# Changes to a minibinder against adenine phosphoribosyltransferase

The target was adenine phosphoribosyltransferase from Actinomycetota.

Target sequence: MTSDLIRVIADFPKPGIIFKDITPLLADAKALNDCCEKIASYAKDVDYIAGIEARGFILASAVAVLSGKGFIPIRKSGKLPGQVISQSYELEYGQATLEIHSNLVPAGKKVLIVDDVLATGGTALASVELIEKASLIPTCLVFLLEISQLGGRSRIQAARPSLQIQTILAE

Starting binder: SKRRKAEAYSLEDENGNSFLAIIYADSALSSGSSSSSSGSGSEADLDAQLRRLARDLREWAEENGWEPSPK

Predicted complex (target, then binder):
Amino acid sequence: MTSDLIRVIADFPKPGIIFKDITPLLADAKALNDCCEKIASYAKDVDYIAGIEARGFILASAVAVLSGKGFIPIRKSGKLPGQVISQSYELEYGQATLEIHSNLVPAGKKVLIVDDVLATGGTALASVELIEKASLIPTCLVFLLEISQLGGRSRIQAARPSLQIQTILAE
Amino acid sequence: SKRRKAEAYSLEDENGNSFLAIIYADSALSSGSSSSSSGSGSEADLDAQLRRLARDLREWAEENGWEPSPK
């Protein structure tokens, strides 16, 4: 039902390319609130909510407000001014780098990491490593949806066996 | 069993708009042909399809003001 609010554009611009857009879900006040309340239910034992740019910011900001916690932005490289900590990751035809501020929050704090989709696990695992580099403790990852064929859950579990991974919407 | 490979990208423009792109290579797609050799040709065909699709996605994204990054 809520997953029906994710717009899918298949075979555009060419066969074999699929776009997914969560904007209809974000525009539905009840669906947005219900998703964010579910995500916030995993925030009881954390100090901060981290969101991954750009779509995870929307969800994580709402969850931070609902849970009474602060928000940590995880951004692509070159987006944050000041001192940053960086973590790179690769796919076959590219690499990317994520960054956070090095002095934003006290060390030793627990973090829930939020994004819209768990895909290959590249972005997600890089975010975990980045939070750890900042001397913080990632305890849980929460996503709206998962593309299970891409194996991201298994990749993250192999690297961090005790890290909790949650998906809000059924595939 | 499934005979597909996929990769995912986040596309962002300079205004902060963002959506997910997924590329799928599929051996059964397969314009009516089937892999006949003992495994090696089928995997290489999927990898070649993904390379073509990734290139096509990047070209479209660049022409239309989107920056792709791996997901």

All structures and binding effects described here were computed rather than measured.

## Round 1: A21V and K71D

The predicted outcome for the binder changes A21V and K71D, compared with the starting design, was a loss. On the second strand, V21 kept alanine's contact with target F19 and also reached I17. At the C-terminus, K71 had formed salt bridges with target D115 and D116. Aspartate paired with target R55 instead, but faced those acids with a like charge, a plausible cost.

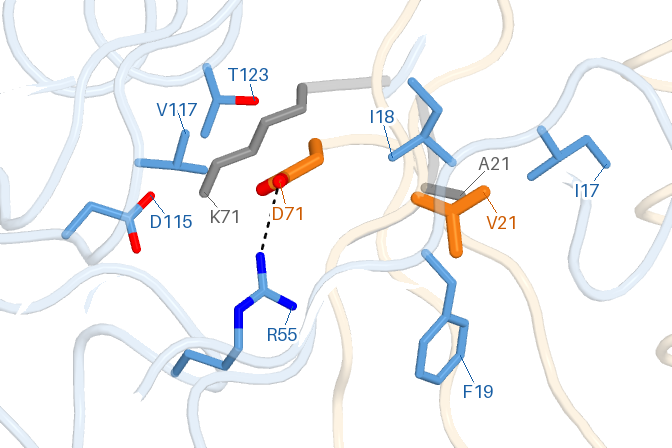
Binder changes K71D and A21V with target I17, F19, R55 and D115, showing old side chains in gray, new ones in orange and target residues in blue. Throughout, dashed lines are the polar contacts of just the one model drawn; the text follows the consensus of the predictions, so the two can differ.

## Round 2: L11S and D56E

The L11S and D56E variant seemed, in the model, to bind far less strongly than the starting design, and it could not be placed reliably. L11 on the first strand had rested against target F19, while D56 on the second helix had paired with target K14. Serine gave up hydrophobic surface and glutamate lengthened the acid, so either could have been responsible.

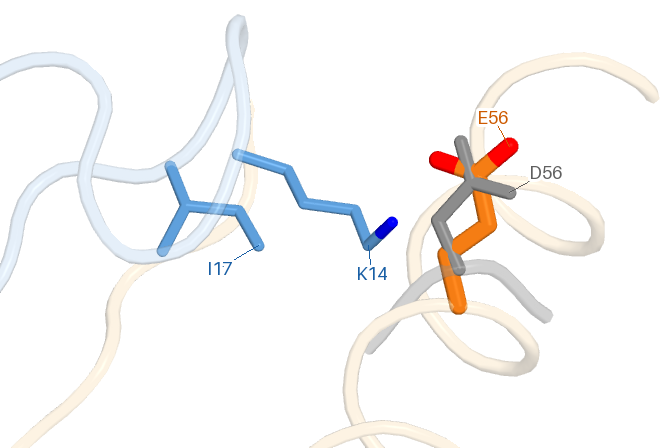
Binder change D56E with target K14 and I17.

## Round 3: F19I and I22V

F19I and I22V modified the binder's second strand, and its predicted affinity rose. I19 retained the phenylalanine's contacts with target F19 and D21, though not its backbone hydrogen bond to R55. V22 kept its backbone pairing with target I18 but no longer leaned on K20 and I147. These contacts did not explain the gain, although β-branched isoleucine generally suits a strand. Both changes were carried forward.

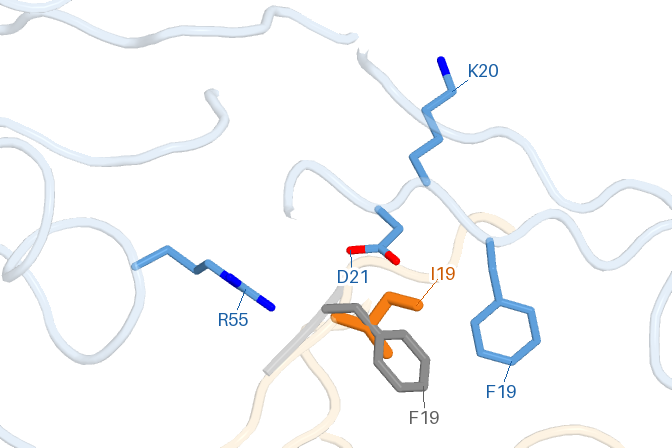
Binder change F19I with target F19, K20, D21 and R55.

## Round 4: G16V and I19V

For the G16V and I19V variant, the predicted verdict was a severely impaired binder, with no dependable placement. Binder G16 had only grazed target A54, and valine there may have restricted a backbone that needed glycine's freedom. Shortening I19 also removed some of the side chain that had met target F19 and D21.

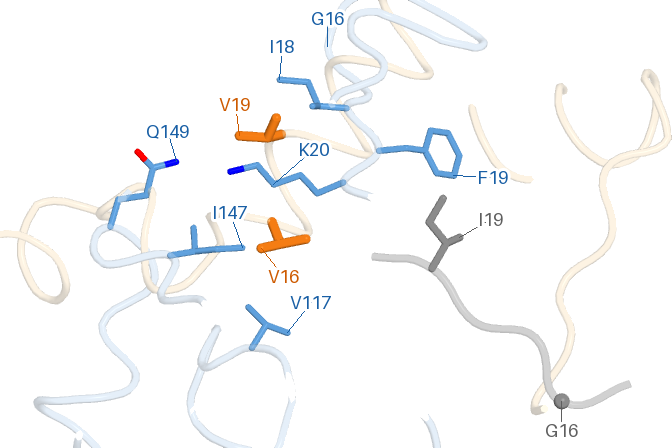
Binder changes I19V and G16V, laid onto the earlier design's pose, with target G16, I18, F19 and K20.

## Round 5: L20V, V22W and Y24L

L20V, V22W and Y24L were flagged as probably much looser in predicted binding than the best design so far. All three positions kept their backbone hydrogen bonds to the target. However, V20 lost side-chain contact with target K20, and L24 lost it with target I18. The bulky W22 reached target I18, K20 and I147, apparently without compensating.

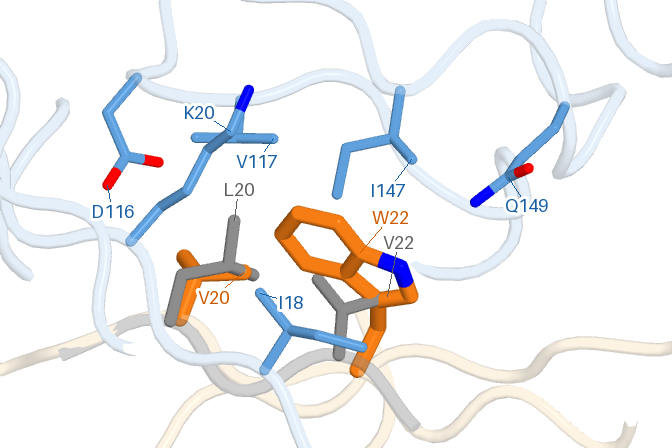
Binder changes L20V and V22W with target I18, K20, V117 and I147.

## Round 6: D56N, L57S and W60Y

The computed outcome for D56N, L57S and W60Y, against the best design so far, was a large loss, and the binder's position became uncertain. On the second helix, D56 had paired with target K14, L57 had touched I17, and W60 had covered F12, P13 and F19. Removing both a charge and hydrophobic bulk probably weakened the helix's hold on this region.

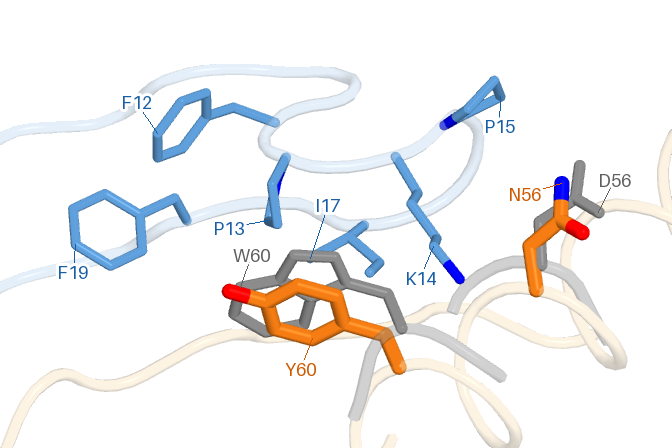
Binder changes W60Y and D56N with target F12, P13, K14 and F19.

## Round 7: V22I and S34G

The V22I and S34G variant appeared to bind about as strongly as the best design so far in the prediction, and was not kept. Isoleucine regained contact with target K20 and I147, while loop position 34 made no lasting contact as either residue. Position 22 thus seemed to accept both side chains, hinting that F19I had mattered more in round 3.

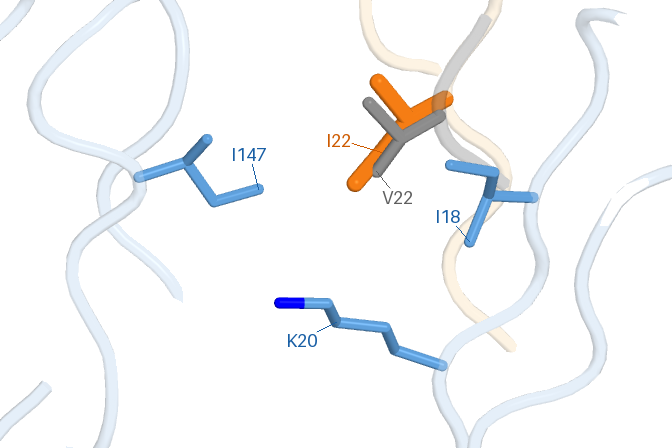
Binder change V22I with target I18, K20 and I147.

## Round 8: Y9L, E12N and Y24F

With Y9L, E12N and Y24F in the binder, its predicted affinity fell sharply. On the first strand, L9 lost tyrosine's faint contact with target E92, and neutral N12 gave up the salt bridge to target K76. F24 preserved the backbone bond to target G16 and the contact with I18. The missing salt bridge was a likely contributor, though it was not tested alone.

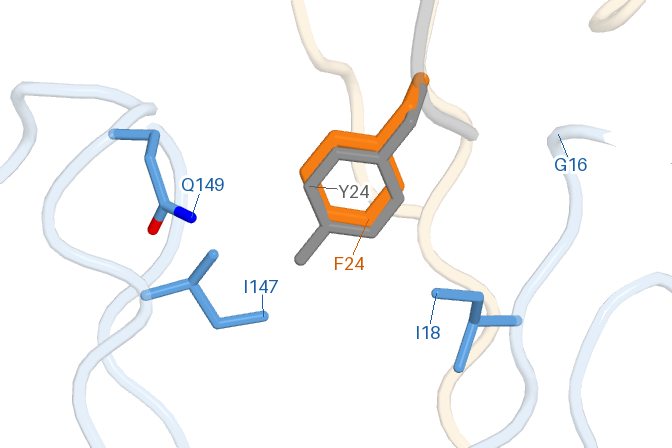
Binder change Y24F with target G16, I18, I147 and Q149.

## Round 9: E7D, E12Q and K71F

The E7D, E12Q and K71F variant received a computed verdict of impaired binder. On the first strand, D7 remained near the like-charged target E92, and Q12 only brushed target A54 and K76. F71 still lay against target V117 and A119 but could not pair with D115 and D116. Neutralizing binder positions 12 and 71 probably contributed.

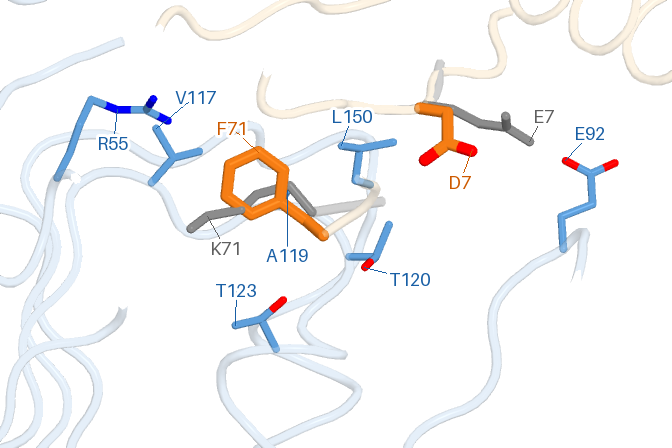
Binder changes K71F and E7D with target E92, V117, A119 and T123.

## Round 10: E12K and K71L

E12K and K71L drew a flag as probably looser, by prediction, than the best design so far. K12 traded the salt bridge with target K76 for one with E53, while approaching the positive K79. L71 retained only a backbone hydrogen bond to target T120. The new charge pair apparently did not make up for those lost.

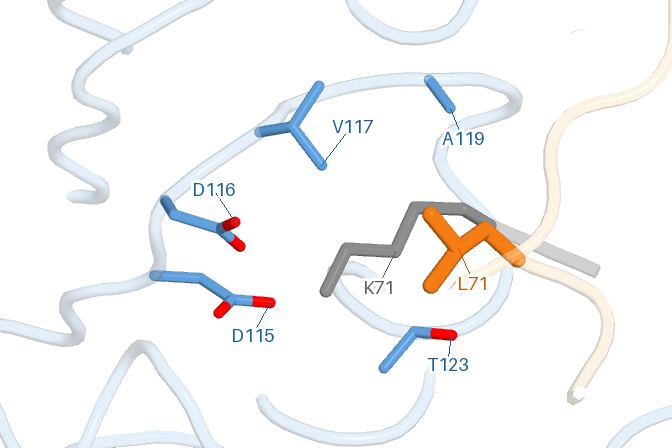
Binder change K71L with target D115, D116, V117 and A119.

## Round 11: I19L and S30A

The predicted outcome for I19L and S30A, relative to the best design so far, was a wash, and neither was retained. L19 stayed against target D21, lost contact with target F19 and recovered the backbone hydrogen bond to R55, perhaps an even trade. Position 30, in the first helix, had no persistent target contact before or after.

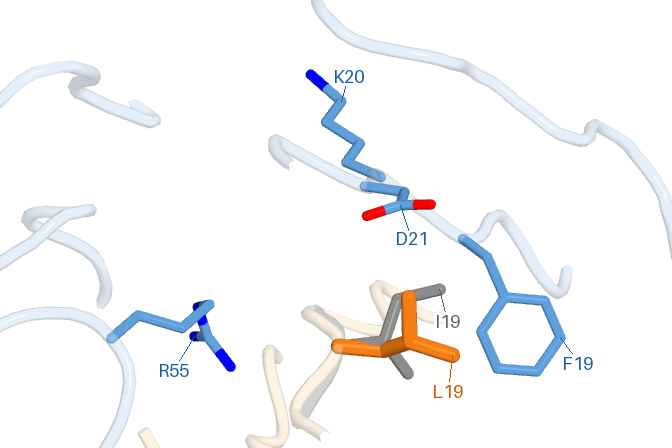
Binder change I19L with target F19, K20, D21 and R55.

## Round 12: Y9D, I19F and Y24W

The Y9D, I19F and Y24W variant was predicted to bind far less strongly than the best design so far, and yielded no trustworthy complex. Phenylalanine at binder position 19 had been accommodated in the starting design, so it was unlikely to be the whole cause. D9 may have been repelled by target E92, or W24 may have crowded the site where tyrosine had met target G16 and I18.

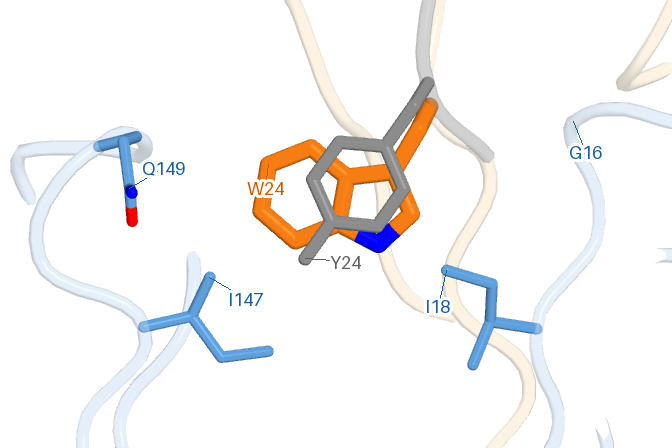
Binder change Y24W with target G16, I18, I147 and Q149.

## Round 13: A8Y and K71L

When A8Y and K71L were introduced, the binder's computed affinity dropped steeply. On the first strand, Y8 pressed against target A119, I147 and L150, which alanine had only skimmed. L71 lost the salt bridges to target D115 and D116 and merely grazed T123. Both positions had bordered target A119, so tyrosine may also have crowded the binder's terminus.

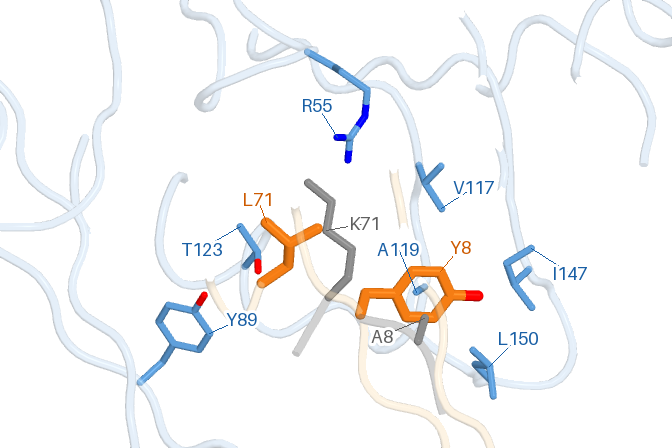
Binder changes K71L and A8Y with target A119, T123, I147 and L150.

## Round 14: L11Y, I19V and D56S

The modelled verdict on the L11Y, I19V and D56S variant was a greatly impaired binder. Y11 lost leucine's contact with target F19, and V19 still reached that ring but no longer target D21. S56 replaced the salt bridge to target K14 with a hydrogen bond. A poorer fit around target F19 was one possible explanation.

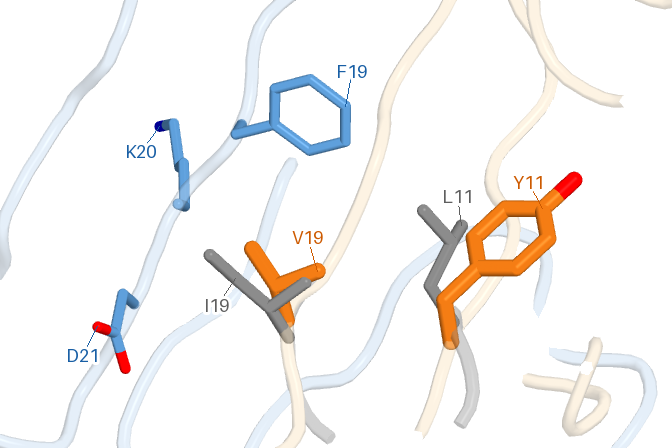
Binder changes I19V and L11Y with target F19, K20 and D21.

## Round 15: A21F, V22T and K71L

A21F, V22T and K71L were flagged as probably far looser than the best design so far, with the prediction giving no reliable binding position. F21 may have been too large for alanine's place against target F19. T22 made the side chain near target I18 polar, and L71 again removed the charge that had paired with target D115 and D116.

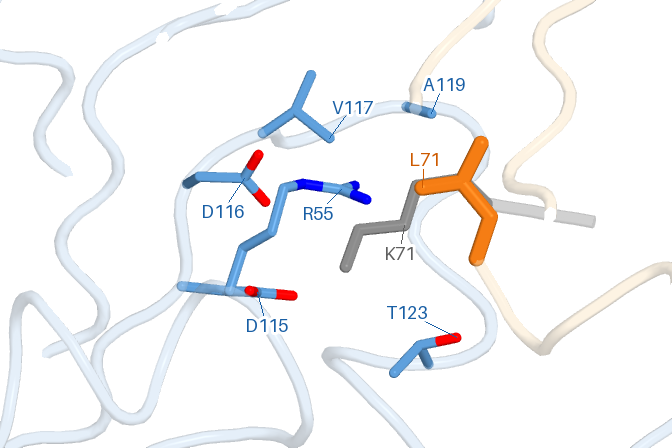
Binder change K71L with target R55, D115, D116 and V117.

## Round 16: E7K and K71R

For E7K and K71R, the computed comparison with the best design so far was a wash, so neither was adopted. K7 turned the like-charge encounter with target E92 into a salt bridge. R71 preserved the salt bridges to target D115 and D116, though it lay near the positive R55. Arginine seemed a workable substitute for lysine, but the added charge pair brought no net benefit.

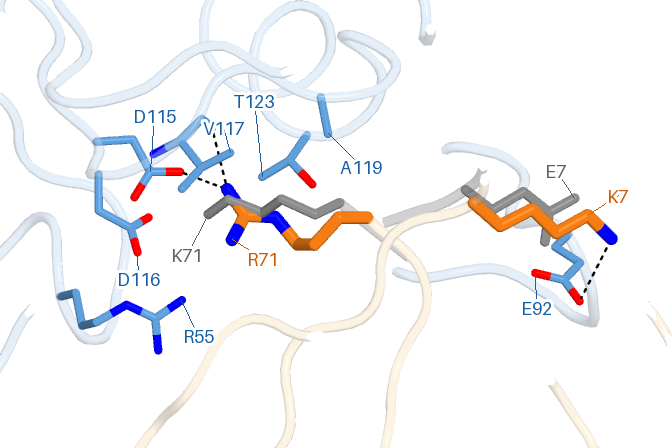
Binder changes K71R and E7K with target R55, E92, D115 and D116.

## Round 17: A6M, L53A and S69T

The A6M, L53A and S69T variant seemed, as modelled, to bind more strongly than the best design so far. On the first strand, M6 settled against target Q149 and L150, which alanine had scarcely reached. Helical A53 kept leucine's contact with target G16. On the third strand, T69 lay against target K76 and hydrogen-bonded to it, where serine had only brushed it.

Binder E12 also gained contacts with target K76 and A54, and Y24 bonded to target D11, while D56 lost its salt bridge to K14. Closer contact at positions 6 and 69 plausibly helped, but no change was isolated. All three were kept.

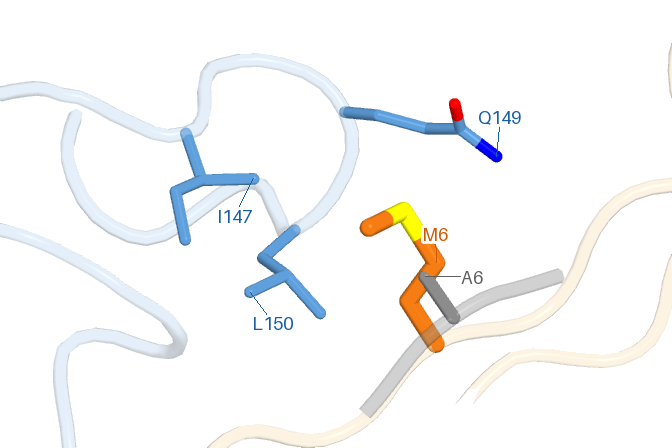
Binder change A6M with target I147, Q149 and L150.

## The final design

The best design overall carried A6M, F19I, I22V, L53A and S69T. It was predicted to bind far better than the starting design, with a confidently modelled interface.

Final binder: SKRRKMEAYSLEDENGNSILAVIYADSALSSGSSSSSSGSGSEADLDAQLRRAARDLREWAEENGWEPTPK

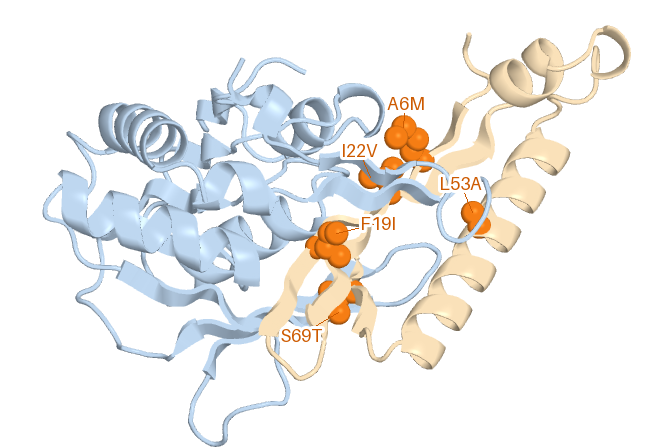
The final complex, with the target in pale blue, the binder in pale orange and side chains that differ from the start as orange spheres.

## What the predictions favored

The predictions favored a binder strand whose positions 20, 22 and 24 paired through their backbones with target K20, I18 and G16. Binder L11, I19, A21, L57 and W60 formed a hydrophobic cluster around target F19. Isoleucine or leucine suited position 19, and valine or isoleucine suited position 22. Leucine at 20 and tyrosine at 24 were worth preserving.

The favored charges were lysine or arginine at binder position 71, facing target D115 and D116, and glutamate at 12, facing K76. Aspartate at 56 beside target K14 was never replaced successfully, although its salt bridge appeared dispensable. The final design also benefited from the combination of methionine at 6, alanine at 53 and threonine at 69.

The predictions disfavored variants that neutralized or reversed those charges, shortened position 19 to valine, stripped hydrophobic bulk from the second helix, or put large aromatics at 8, 11, 21 or 22. Because changes always came in groups, these preferences remained inferences.